Engineer: The target is a stress-response A/B barrel domain-containing protein from Pezizomycotina.

Target sequence: MSPIKRVTLFKIPNEADQDAILEQYKTVKQNALKDGKPYILSVSAGKTIAKDDPRSKGFNLFAISVFASIEDMNFYDTECGAHKALKTVAAGKIEDIMTVYTESVTED

Starting nanobody, numbered sequentially: QVQLVESGGGLVQPGGSLRLSCAASGFAFSNFDMYWVRQPPGKGLEWVSGIFNDGDHKIYADSVEGRFTIIRDNDKKMVYLQMTSLKTEDTAVYYCAKGEIYTKSGAYEYEGQGTQVTVSS

This is the structural model for those sequences.
């Protein structure tokens, strides 16, 4: 099975909240454990460049995550302690969010 | 099909208490975080409180912290909002929502018809 590539886009009005959420993302890959073992293949996150570009539609922060399977992505969403820690920092701070995921038809 | 049915609203004096209920059906309730939002008269939706699927982690808007308690019962597929020390500013239609616990507004997967809370002398 091909890895699952996931993109999450955020609208976060407060810049300090953006920074706090990115700080959590810096350690998600190493802190996210399934049966005591790291399971996330890749995590990239950052602030949008060129914030006034209308194509960005006001989204100002993103994360790109790669999972070995849908099952691992579902674990991330429902069981993962590292993700719950990130959600706690983010709670009530997000104006809007979009999450999409796929099996890529291209190779890195 | 996903259904969320809110109840328990009513008319109460300032300083009073109410307990709102949300009955959920049509989805794997214990897999989802749940939350309450409200719509004051003539205003947009306002995030109030959230509870993780584990039932242990609870988060509150600053305006209600210390006065409101969110509770879930995964066996009964219920979410509650225990409200105390109610203020006139708490007057709103209250909605239960399924989805991302950290969303302030807009990105609800489902919400019911709501239950009216009116706080008035």

All structures and outcomes here are computed, not measured.

The first round makes Asp56→Ser, Glu100→Gln, Ile101→Gly and Lys104→Ile in the nanobody. Asp56 has no steady partner, Glu100 touches target Ile97, and Ile101 target Lys87. Lys104 lies along target Gly92 to Ile94, with a backbone hydrogen bond to Ile94. What happens?

Analyst: It ranks better and becomes the baseline. Ile104 keeps that bond, Ser56 and Gly101 graze the target, and Gln100 loses contact. Nanobody Asn53 and Tyr102 each lose a hydrogen bond, so the contacts don't explain the gain.

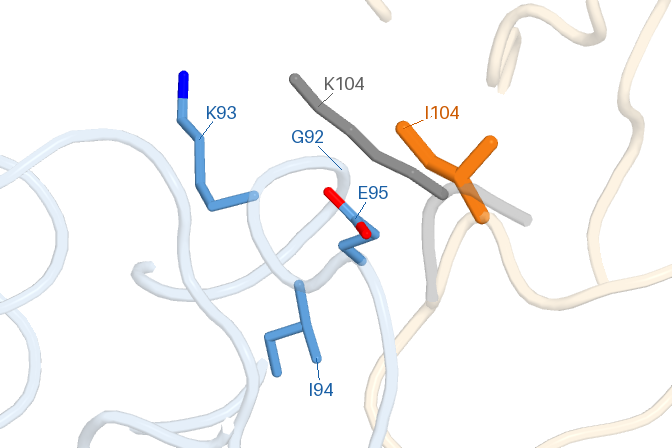
Lys104→Ile, with the old side chain gray, the new one orange and target Gly92 to Glu95 blue. Throughout, dashed lines are the polar contacts of just the one model drawn; the text goes by what most predictions agree on, which may be fewer bonds.

Engineer: Next come Asp33→Glu, His57→Arg and Gly101→Ala. Asp33 forms a salt bridge with target Lys87, His57 rests on target Thr88, and Gly101 brushes target Ala91.

Analyst: This ranks far worse, with no reliable pose. All three side chains grow, so crowding is possible.

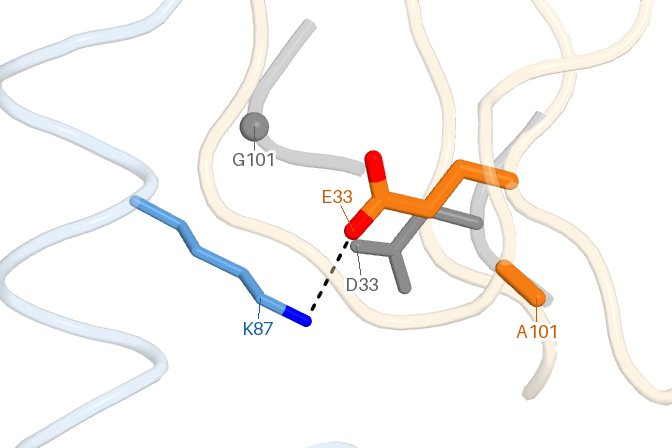
Asp33→Glu and Gly101→Ala with target Lys87.

Engineer: What about Asp54→Gly, Ile59→Leu and Tyr102→Gly? Asp54 pairs with target Lys84, and Ile59 covers target Thr88 and Ala91. Tyr102 touches target Lys87 and Ala91 and bonds to Gly92, backbone to backbone.

Analyst: They are predicted to be strongly deleterious, and the placement is uncertain. Losing both a salt bridge and an aromatic ring may be responsible.

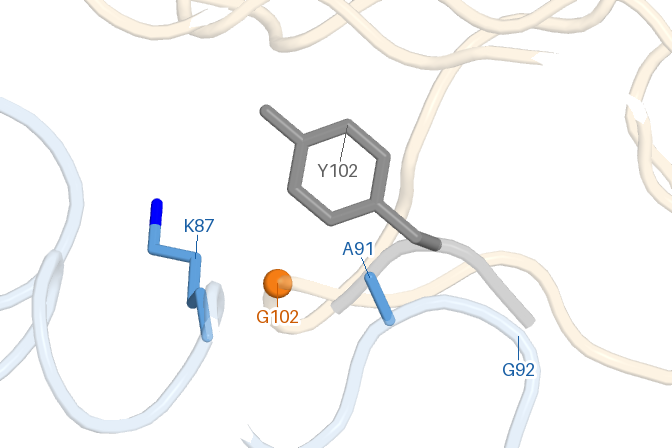
Tyr102→Gly with target Lys87, Ala91 and Gly92.

Engineer: And His57→Glu, Tyr102→Met and Glu109→Asp? The first two have the contacts just described, while Glu109 has no stable partner.

Analyst: The variant is superior by the score and becomes the baseline. Glu57 hydrogen-bonds to target Thr88, and nanobody Ser56 to target Lys84. Met102 keeps the Ala91 contact and Gly92 bond, so the ring appears dispensable. The new polar links to the target's helix may help.

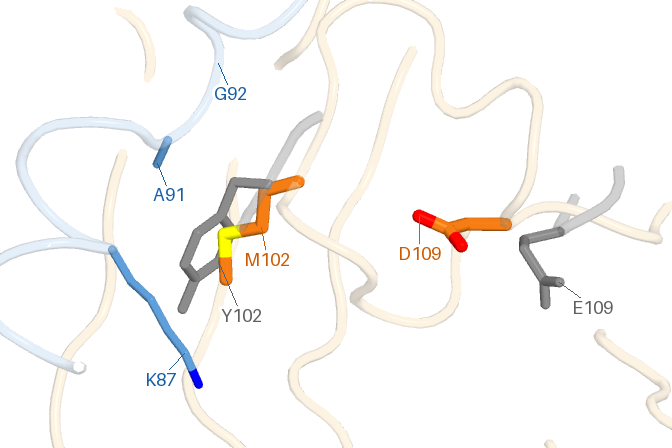
Tyr102→Met and Glu109→Asp with target Lys87, Ala91 and Gly92.

Engineer: Now Asn31→Gln, Thr103→Ile and Ile104→Trp. Asn31 grazes target Thr78, and Thr103 touches target Ile94. Ile104 lies against target Lys93 and Ile94, holding its backbone bond.

Analyst: That ranks worse. The pose shifts, Ile103 makes only glancing contacts, and Trp104 trades the backbone bond for contact with target Ile97. Nanobody Met102 leaves target Ala91. Added bulk may displace the loop.

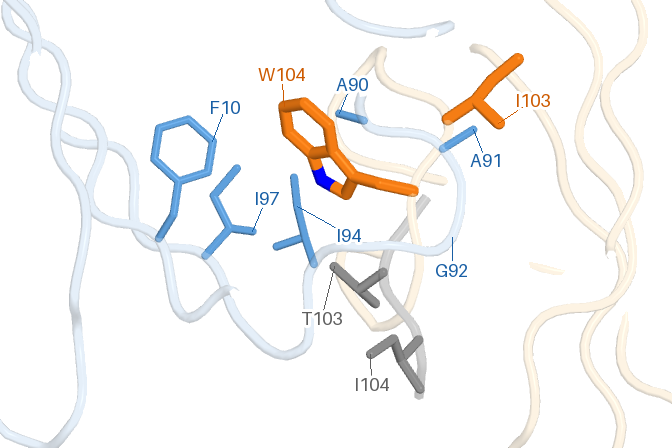
Ile104→Trp and Thr103→Ile with target Ala91, Gly92, Ile94 and Ile97.

Engineer: How do Asn31→His, Asp54→Trp and Ile104→Asp fare? The old residues meet target Thr78, Lys84 and Ile94, respectively.

Analyst: They are far inferior by the score, and no dependable pose emerges. Tryptophan cannot replace the salt bridge, and aspartate may suit the nonpolar Ile94 poorly.

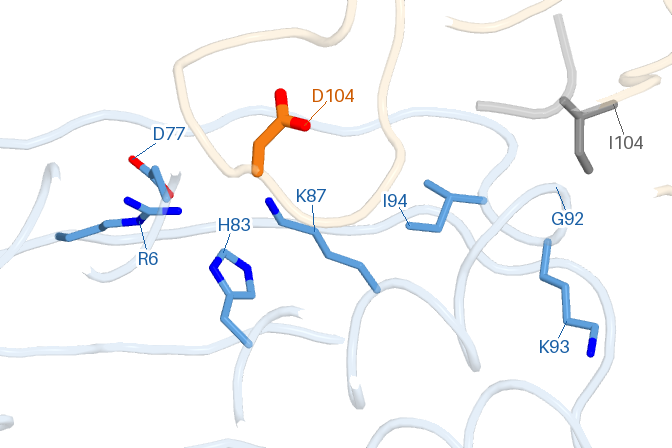
Ile104→Asp with target Gly92, Lys93 and Ile94.

Engineer: Ser56→Asp, Glu57→His, Gly101→Ile and Met102→Tyr restore starting residues. Ser56 and Glu57 bond to target Lys84 and Thr88, Gly101 skims target Ile94, and Met102 holds target Ala91 and Gly92.

Analyst: The combination ranks far worse. In a shifted pose, Ile101 touches target Lys87 and Tyr102 gains packing and backbone bonds, but positions 56 and 57 lose their partners. Extra loop contacts apparently don't compensate for those helix bonds.

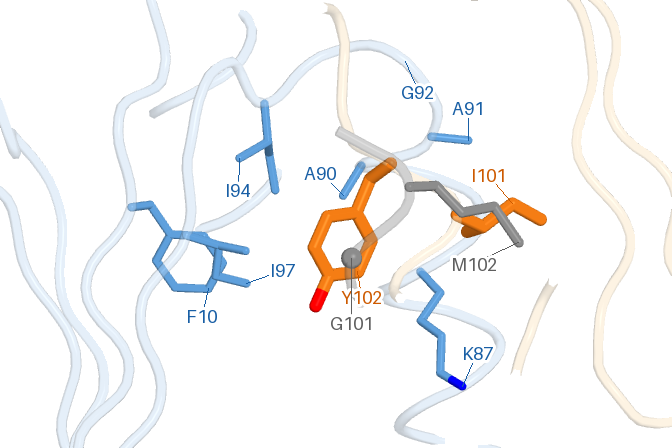
Met102→Tyr and Gly101→Ile with target Lys87, Gly92, Ile94 and Ile97.

Engineer: What of Phe52→Gln, Thr103→Phe and Ser105→Arg? Phe52 lies against target Lys84 and Lys87, Thr103 against target Ile94, and Ser105 just reaches target Glu95.

Analyst: The prediction is strongly deleterious, without a trustworthy pose. Glutamine may cover the lysines' hydrocarbon stems less well than a ring, though the two larger loop residues could also interfere.

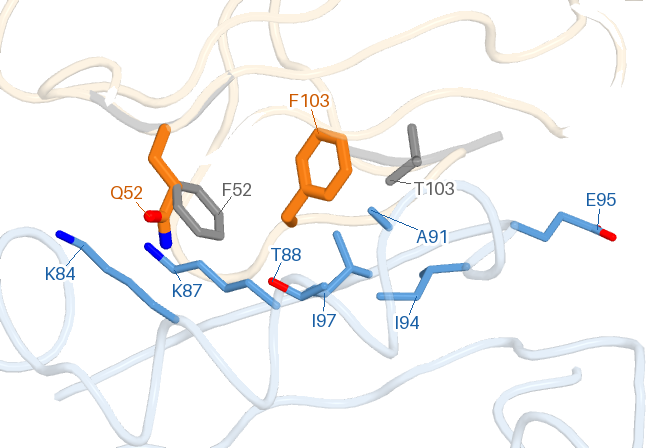
Thr103→Phe and Phe52→Gln with target Lys84, Lys87 and Ile94.

Engineer: Then Phe52→Trp, Ile59→Val and Ser105→Gly, where the old residues meet the target's two lysines, Thr88 and Ala91, and Glu95, respectively?

Analyst: By the score, this is inferior. Trp52 and Val59 keep their packing, and Trp52 adds a hydrogen bond to target Thr88. However, the pose moves, and nanobody Ser56 and Ile104 lose their hydrogen bonds, which may outweigh the addition.

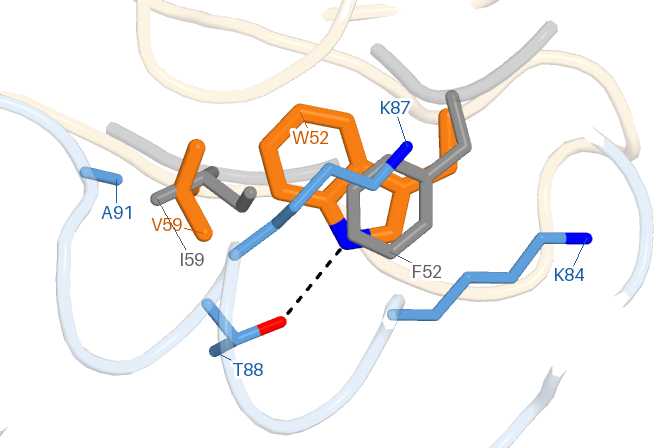
Phe52→Trp and Ile59→Val with target Lys84, Lys87, Thr88 and Ala91.

Engineer: This round has Asn31→Phe, Asp54→Pro and Glu57→Met. Asn31 brushes target Thr78, Asp54 pairs with target Lys84, and Glu57 bonds to target Thr88.

Analyst: It ranks far worse, leaving the pose unresolved. Two acidic partners for the helix disappear, and proline may also distort its loop.

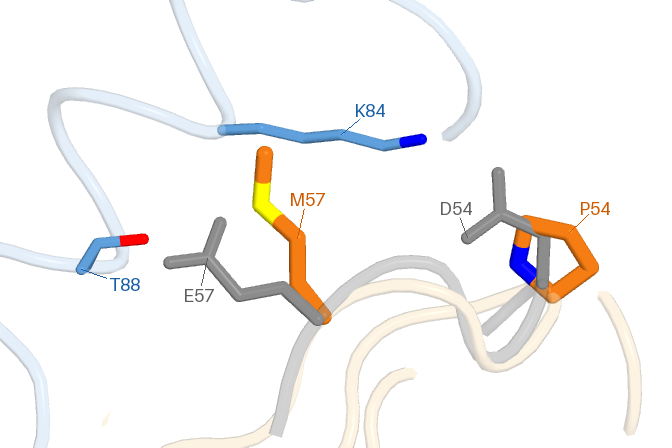
Glu57→Met and Asp54→Pro with target Lys84 and Thr88.

Engineer: And Glu57→His, Thr103→Phe and Tyr108→Glu? The first two meet target Thr88 and Ile94, while Tyr108 touches and hydrogen-bonds to target Asp96.

Analyst: Together they are predicted to be deleterious. His57 and Glu108 lack steady partners, Phe103 meets target Ala91, and the shifted pose puts nanobody Met102 against target Phe10, Leu86 and Lys87. Nanobody Ser56 and Ile104 again lose their bonds, a plausible cost.

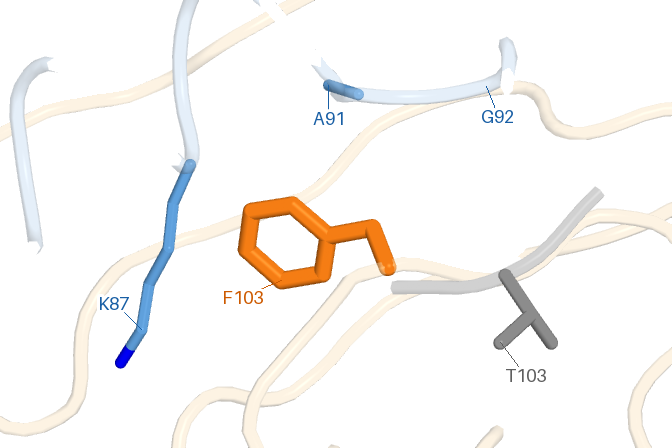
Thr103→Phe with target Lys87, Ala91 and Gly92.

Engineer: Next are Phe32→Leu, Lys58→Ala and Tyr108→Ser. Only Tyr108 has a steady partner, target Asp96.

Analyst: This ranks better and is the new baseline. None of the new residues holds a target contact, so the contacts leave the gain unexplained. The Asp96 bond seems unnecessary.

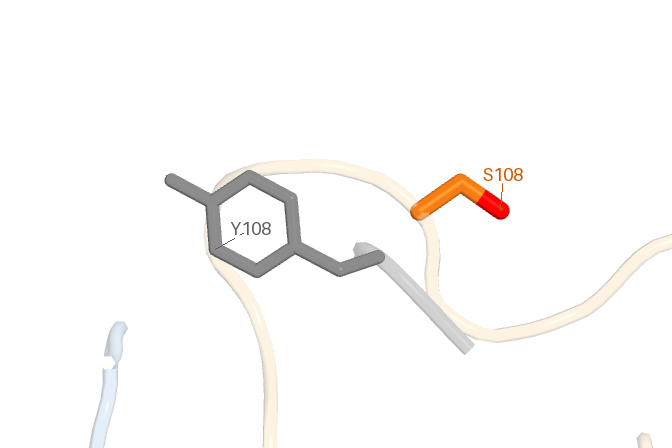
Tyr108→Ser, with no target residue close enough to draw.

Engineer: What about Asn31→Leu, Phe52→Gln, Asn53→Gln and Asp54→Gln? Asn31 grazes target Thr78, Asn53 bonds to its backbone, Phe52 covers both target lysines, and Asp54 pairs with Lys84.

Analyst: The result is far inferior by the score and cannot be placed reliably. Removing the ring and the charge together probably undermines the fit around Lys84.

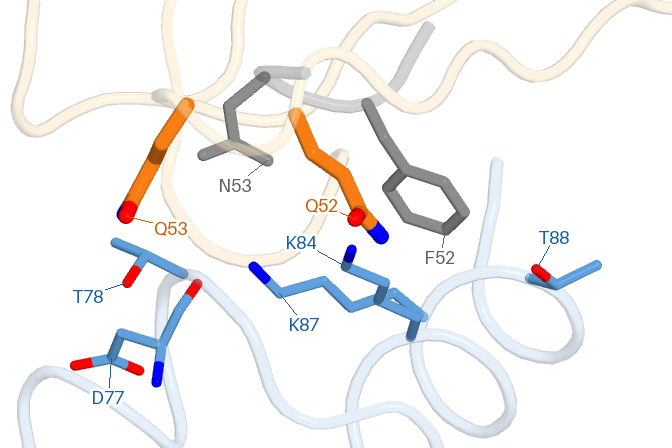
Phe52→Gln and Asn53→Gln with target Thr78, Lys84 and Lys87.

Engineer: Now Asp33→Glu, Thr103→Val and Ile104→Val. Asp33 pairs with target Lys87, while Thr103 touches target Ile94 and Ile104 bonds to its backbone.

Analyst: These rank far worse. Yet Glu33 keeps the salt bridge, Val103 takes over the backbone bond, and Val104 touches target Ile97. The loop may have slipped by one residue, but the contacts don't clearly explain so large a drop.

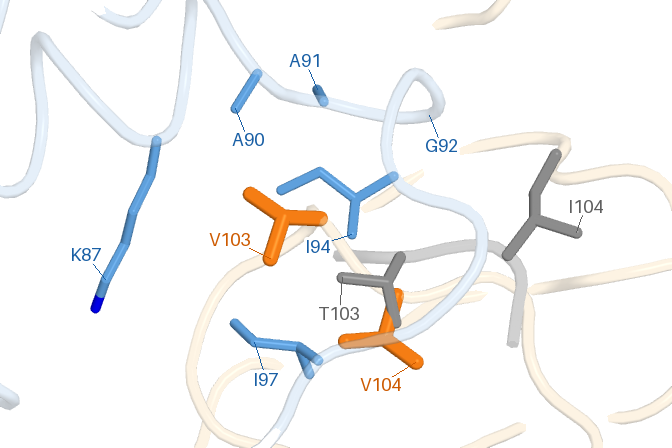
Thr103→Val and Ile104→Val with target Lys87, Ala90, Ile94 and Ile97.

Engineer: How about Asn53→Tyr, Glu57→Arg and Gly106→Arg? Asn53 bonds to target Thr78, Glu57 now only brushes target Thr88, and Gly106 skims target Glu95 and Asp96.

Analyst: They are predicted to be strongly deleterious. Tyr53 keeps its bond and adds packing, Arg57 bonds to Thr88, and Arg106 has no partner. Those contacts don't account for it, though added positive charge near the target's lysines might.

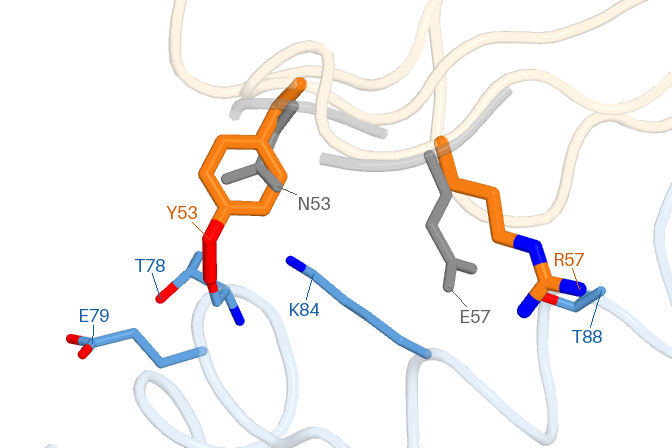
Asn53→Tyr and Glu57→Arg with target Thr78, Glu79, Lys84 and Thr88.

Engineer: And Phe52→Thr, Thr103→Met and Ile104→His? Phe52 covers the target's lysines, and the other two hold target Ile94.

Analyst: The variant ranks far worse. Thr52 loses contact, Met103 and His104 only graze the target, and the bonds from nanobody positions 56 and 104 vanish. Both contact patches probably suffer.

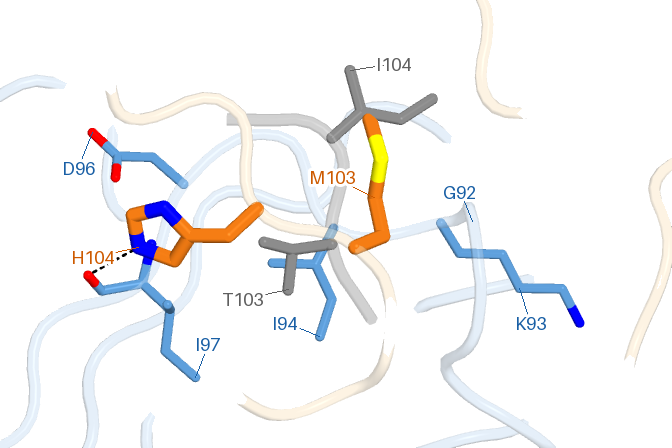
Thr103→Met and Ile104→His with target Gly92, Ile94 and Asp96.

Engineer: Which design is best overall?

Analyst: The one from round twelve, which also carries the mutations of rounds one and four. It ranks far better than the start, with a confidently predicted interface.

Final sequence: QVQLVESGGGLVQPGGSLRLSCAASGFAFSNLDMYWVRQPPGKGLEWVSGIFNDGSEAIYADSVEGRFTIIRDNDKKMVYLQMTSLKTEDTAVYYCAKGQGMTISGASDYEGQGTQVTVSS

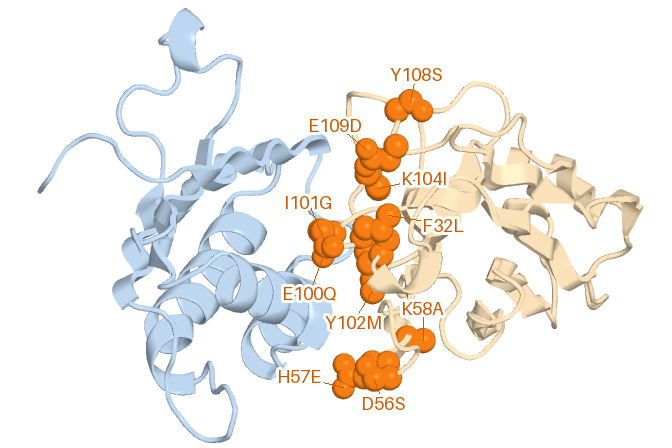
The final complex, with the target pale blue, the nanobody pale orange and changed side chains as orange spheres.

Engineer: What does this target want from a binder?

Analyst: The predictions favor short acidic side chains at nanobody positions 33 and 54, paired with target Lys87 and Lys84, and phenylalanine at 52 across both lysines. Small polar Asn53 and Ser56 bond to target Thr78 and Lys84, and Gln100 to target Lys87. Nonpolar Trp47, Ile59 and Met102 gather around target Ala91.

They also favor a loop that pairs backbones: nanobody Met102, Ile104 and Ser105 with target Gly92, Ile94 and Glu95, while Thr103 rests on target Ile94.

They disfavor replacing Asp33, Phe52 or Asp54, putting arginine at 57, and exchanging Thr103 or Ile104. Since every round combines mutations, these preferences remain inferences about any single position.